# Designing a minibinder against an HTH gntR-type domain-containing protein

The target is an HTH gntR-type domain-containing protein from Pseudomonadota.

Target sequence: MHTLLESLRLENSGVPIYIQLREQILRNLGAGVLTRGDQMPTMREMAVALKIDLNTVRHAYDELERMGAITLVRGRGSFVARPPPAISVREQAKQIDSLAKQTLATAVAAGIDPVALADRIKALARQEE

Starting minibinder: SDDEEEARALRLRAYALSAFRAQVRYLHGDDDSPAARRRFRRAQREMLRSMEAFYRANASRLSDEELRERAWYLIQPYVLKVQ

The two are predicted to dock like this:
């Protein structure tokens, strides 16, 4: 038995099975049913347990690997991947502070009002929303 | 304590925004068309609402690192909607 298999509920709906499978796997990973490094059911185990075509399971697993959610290891099976590193809030704050100090120095050297510059940056950022 | 909870929620929101944008770029590339921008903003809004609910349900029992790890998987269905 694999805990993930107990959590999957495929429906006869208009939604393709591989999409249902992919999305339910992602939600279970986010729920902590499996965590990084845990082994996924094999594609065959998944297909047998859910009574679906092996190609459908492979399609879902290939997409999960492409997005970085799982890693297929030849001869070993499929494993929950480590999420890629992302810039933390603290790290982003440091980058923002560094850029702000550089921008302030440049504006002062050019005789530009830093407050007016900051207001213009805000206005431009809102245009892209 | 309320200030701490607000700060934690903001950190998760910032992480989710950064990860969402990076993953959309990774999977779908850069597409600046008006239609693509609308799909991106809609998916982003839905993703953020989901992250807020996830935070409220789990913040008392998960560390910030655990919240970020789980969030990365939870945003992916929304990333896929951008296409």

All structures and binding effects described here come from computation, not experiment.

## The binder's first helix

Round 1 combines L12F and Y26D, and the pair is predicted to be helpful. Both sit in the binder's first helix. Position 12 has no lasting contact with the target as leucine or phenylalanine. Y26 hydrogen bonds to the backbone of target R66, whereas the shorter D26 makes no persistent contact. The contacts don't explain the gain, and neither mutation can take the credit alone. The double mutant becomes the current lead.

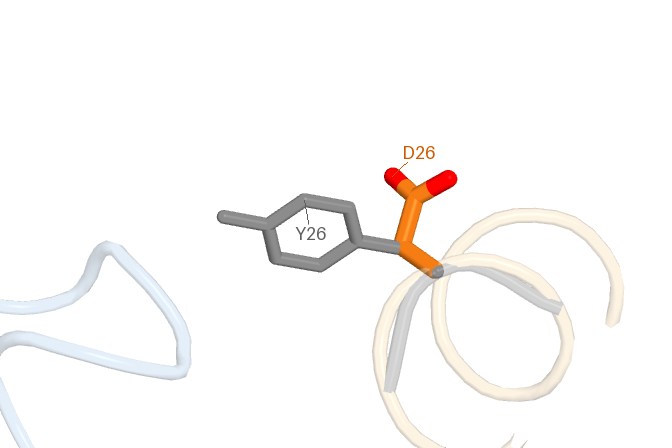
Y26D, with the old binder overlaid on the new pose and no target residue near enough to draw; close-ups show old side chains in gray, new ones in orange and target residues in blue. Throughout, dashed lines are the polar contacts of just the one model drawn; the description keeps to bonds found in a majority of the models.

## Around target L29 to G32

Round 2 tries F54W with R70H, a combination predicted to be very harmful. In the current lead, F54 in the second helix only grazes target G30. R70 in the third helix lies across target G30, A31 and G32 and hydrogen bonds to the A31 backbone. The variant cannot be placed reliably on the target. Histidine may lack the reach of arginine, or tryptophan may crowd its surroundings. Both mutations are dropped.

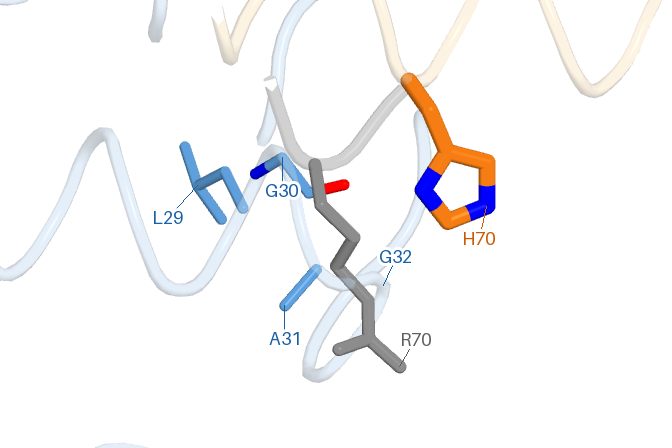
R70H beside target L29, G30, A31 and G32.

In round 3, Y73R and L74F together are predicted to be severely harmful. Binder Y73 rests against target L29, A69 and P83 and hydrogen bonds to the A81 backbone, while its neighbor L74 covers target G30. With both replaced, no trustworthy binding arrangement emerges. A charged arginine is plausibly a poor substitute for a ring among nonpolar residues, though this round cannot separate the mutations. Neither is kept.

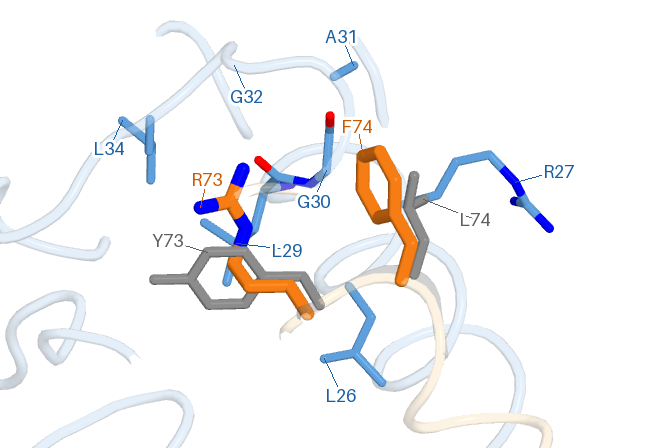
Y73R and L74F overlaid on the earlier design's pose, with target L26, R27, L29, G30, A31, G32 and L34.

## The periphery

E52R, in round 4, is predicted to be harmless. E52 in the binder's second helix has no regular partner, but arginine reaches E129 at the target's C-terminus, and binder R13 now touches that residue too. The charges look complementary, yet nothing is gained, perhaps because a chain end is mobile and exposed to water. The current lead keeps E52.

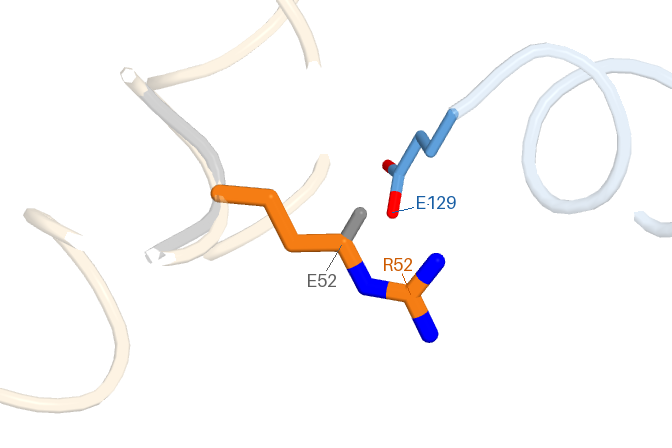
E52R near target E129, with the old binder overlaid on the new pose.

Round 5 makes H28L in the first helix, also predicted to be harmless. Neither side chain engages the target consistently, so the added hydrophobicity has no apparent partner. H28 stays.

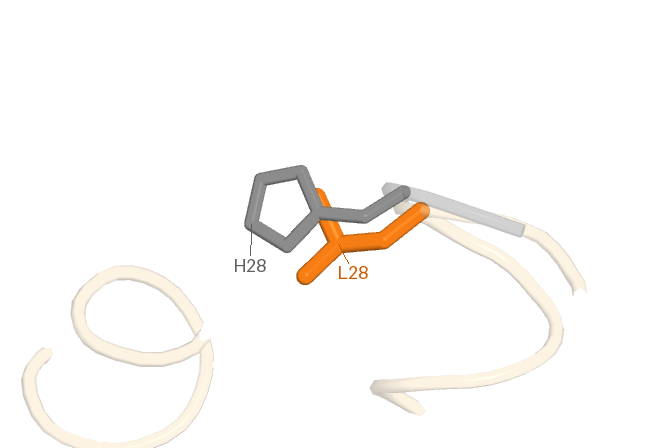
H28L, with no target residue close enough to show.

## Target R66, M67 and the neighboring helix

Round 6 brings D26R, which is predicted to be helpful. Where aspartate made no lasting contact, arginine hydrogen bonds to the backbone of target R66 and M67. Its long side chain carries several hydrogen-bond donors, well suited to exposed backbone carbonyls, and this probably accounts for the gain. The original tyrosine also bonded to R66 and was dispensable in round 1, so not just any bond here seems to matter. The improvement comes even though binder E69 loses its salt bridge to target R36. This variant is now the current lead.

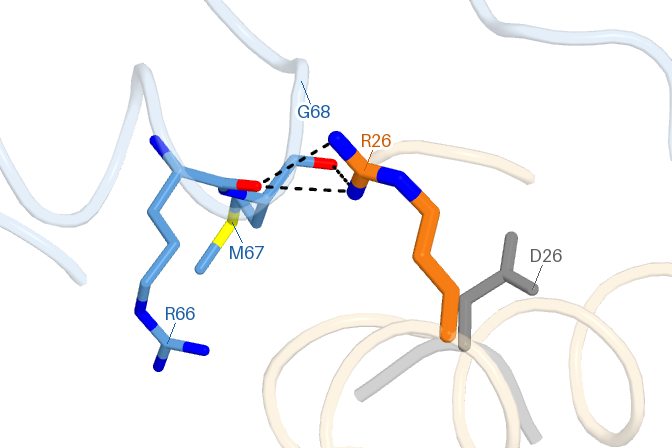
D26R with target R66, M67 and G68.

Round 7 tests L74F alone, and it is predicted to be harmful. Leucine contacts target G30, phenylalanine contacts both G30 and R27, and binder Y73 now touches G30 as well. More contact is not necessarily a better fit: glycine lets a partner helix approach closely, and a bulky ring may disturb that spacing. The setback is milder than in round 3, which hints that Y73R contributed there, although the current lead has changed in between. L74 is retained.

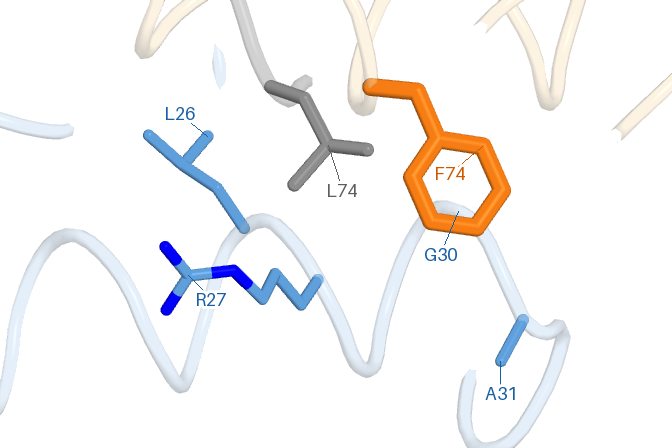
L74F against target L26, R27, G30 and A31.

For round 8, the pairing of R8K and Q76R is predicted to be highly harmful. R8 in the first helix has no stable target contact, whereas Q76 in the third nestles against target L26 and M67. The model finds no convincing pose for the variant. Q76R is the likelier culprit, since it puts a longer, charged side chain against hydrophobic residues, but it is not tested alone. Both are discarded.

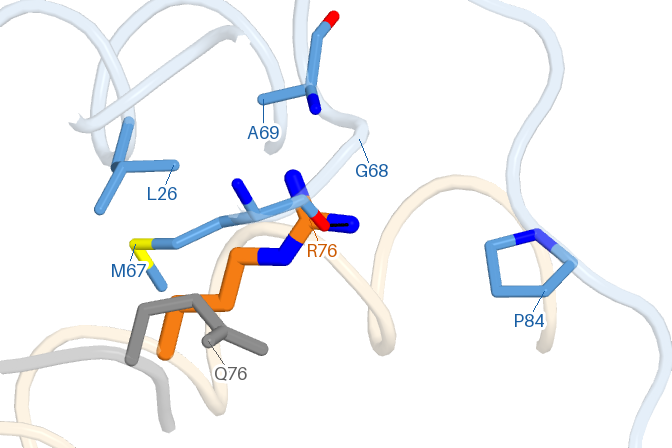
Q76R among target L26, M67, G68, A69 and P84.

## Toward target R36 and the V80 to P83 stretch

The conservative R11K of round 9 is predicted to be harmless. Neither residue at this first-helix position holds a target contact. Elsewhere, binder E69 meets target R36 and binder Y73 meets target V80, without any overall benefit. R11 remains.

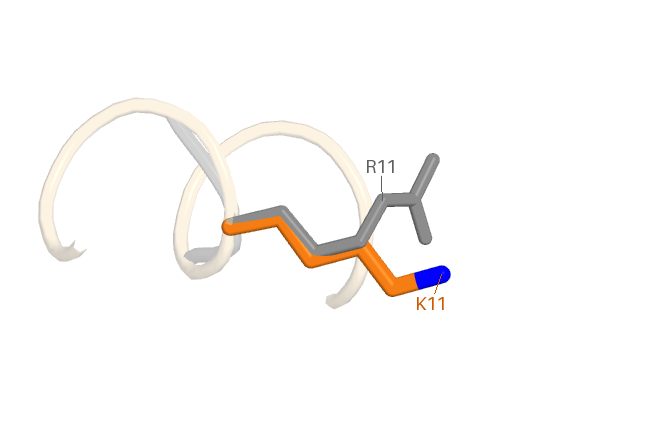
R11K, with the old binder overlaid on the new pose and no target residue in drawing range.

Round 10 introduces E69N, and the prediction is that it is harmless. Binder E69 leans on target P83, which the shorter, neutral asparagine only brushes, and binder R70 loses touch with target G32. These contacts appear to count for little, and the current lead already lacks the R36 salt bridge. The mutation is not carried forward.

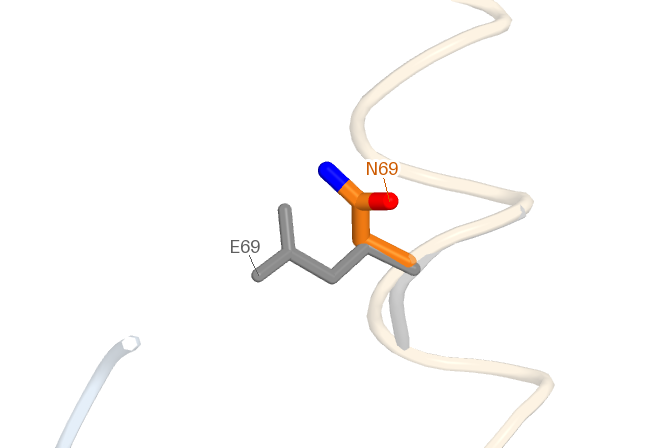
E69N, with the old binder overlaid on the new pose and no target residue near enough to appear.

E65Q and Y73K, combined in round 11, are predicted to be very harmful. Binder E65, in the third helix, has no persistent contact in the current lead. Y73 still lies against target L29, A69 and P83 and bonds to the A81 backbone. The variant's position on the target becomes uncertain. As in round 3, a flexible positive side chain replaces the tyrosine, which suggests that the ring matters, though each case includes another mutation. The current lead stands.

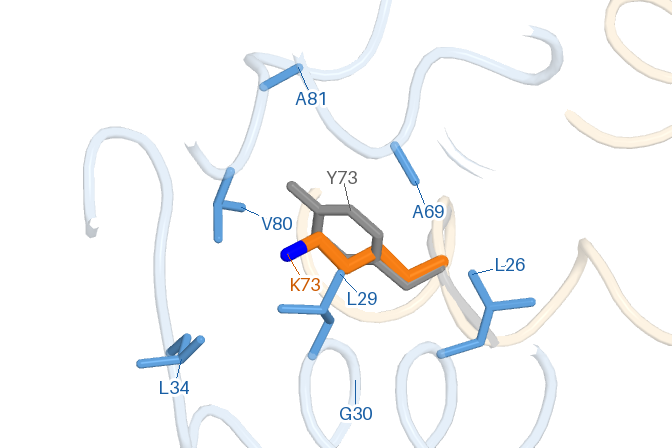
Y73K overlaid on the earlier design's pose, with target L26, L29, G30, L34, A69, V80 and A81.

## Around target M67 and R22 to R27

Round 12 swaps in methionine with L27M, a mutation predicted to be harmless. Both side chains reach from the binder's first helix to target R66 and M67. They are similar in size and both nonpolar, so they likely do the same job. L27 is kept.

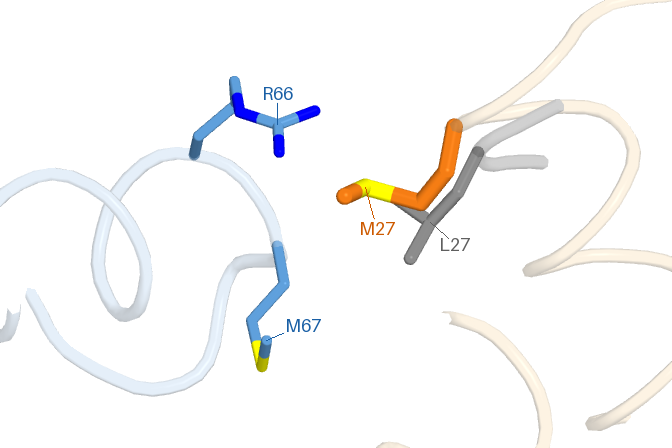
L27M next to target R66 and M67.

P77L follows in round 13 and is predicted to be helpful. Proline in the binder's third helix contacts target E23 and L26, and leucine keeps these while extending to R27. Binder E69 also regains its salt bridge with target R36. Leucine offers more nonpolar surface for L26 and the aliphatic parts of the charged residues beside it. It also restores a backbone NH, which may make the helix more regular. Either effect could contribute, and the variant becomes the current lead.

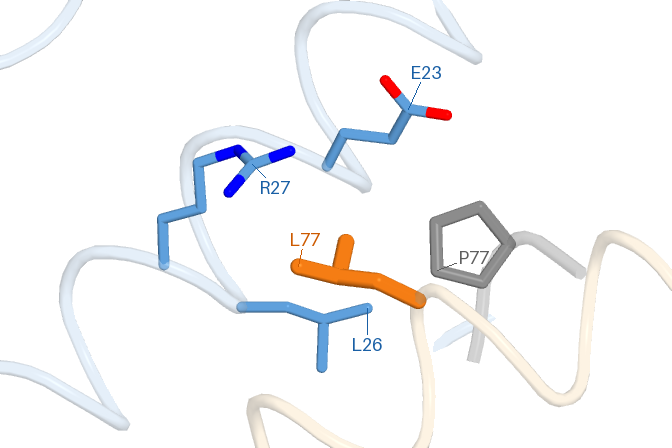
P77L with target E23, L26 and R27.

## The ends of the interface

In round 14, E52A is predicted to be harmless. The binder's glutamate has no sustained contact, and alanine only skims target E129. Removing the negative charge does no more than reversing it did, so E52 stays.

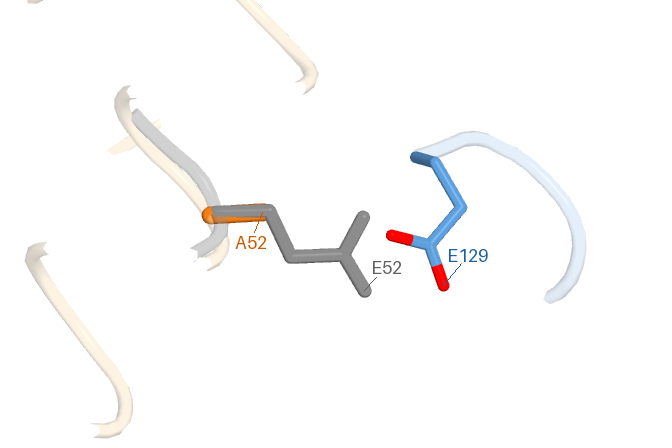
E52A near target E129.

Round 15 tries L80I near the end of the third helix, again predicted to be harmless. Isoleucine sits against target R22 and M67, as leucine does, so this spot seems indifferent to where the side chain branches. The current lead keeps L80.

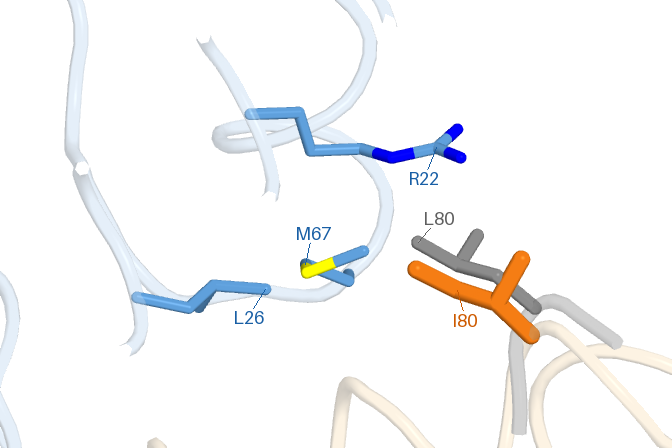
L80I beside target R22, L26 and M67.

With E52D in round 16, the shorter acid is predicted to be harmless. Neither it nor glutamate maintains a target contact, consistent with binder position 52 having little influence. It is not adopted.

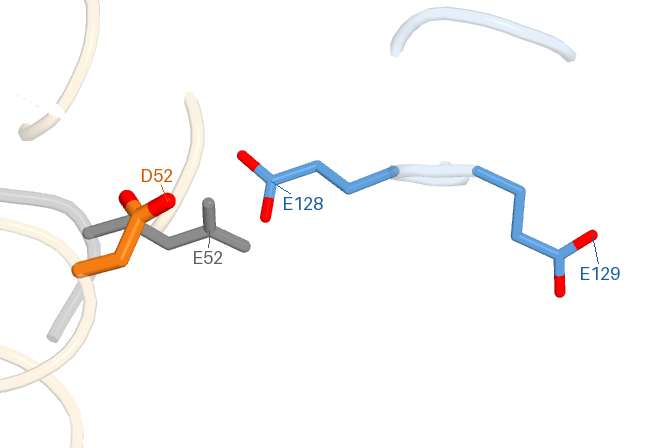
E52D with target E128 and E129.

## What this target wants from a binder

The best design is the round 13 variant, carrying L12F, Y26R (by way of aspartate) and P77L. It is predicted to be a large improvement on the start, with a confidently modelled interface.

Final sequence: SDDEEEARALRFRAYALSAFRAQVRRLHGDDDSPAARRRFRRAQREMLRSMEAFYRANASRLSDEELRERAWYLIQLYVLKVQ

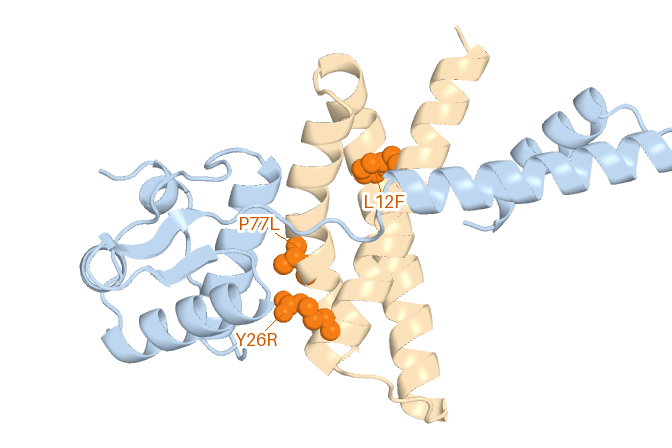
The whole final complex, with the target pale blue, the binder pale orange and side chains that differ from the start as orange spheres.

The predictions favor a binder whose third helix carries most of the interface. Leucine is preferred to proline at binder position 77, against target E23, L26 and R27, and to phenylalanine at 74, over target G30. Binder R70, Y73 and Q76 are worth preserving, with the caveat that they were only changed alongside other mutations. Binder W72, against target G68, A69, P83 and P84, looks important too but is untested.

From the first helix, the predictions favor arginine at position 26, bonding to the backbone of target R66 and M67. Q23 also bonds to the M67 backbone, Y15 touches target A86 and E6 forms a salt bridge with target R126, though none of these was varied. Medium-sized nonpolar side chains suit binder positions 27 and 80, while the substitutions tried at 11, 28, 52 and 69 make little difference.

The predictions argue against extra bulk over target G30 and, more tentatively, against positive charges at binder positions 73 and 76, where the target offers mostly nonpolar surface.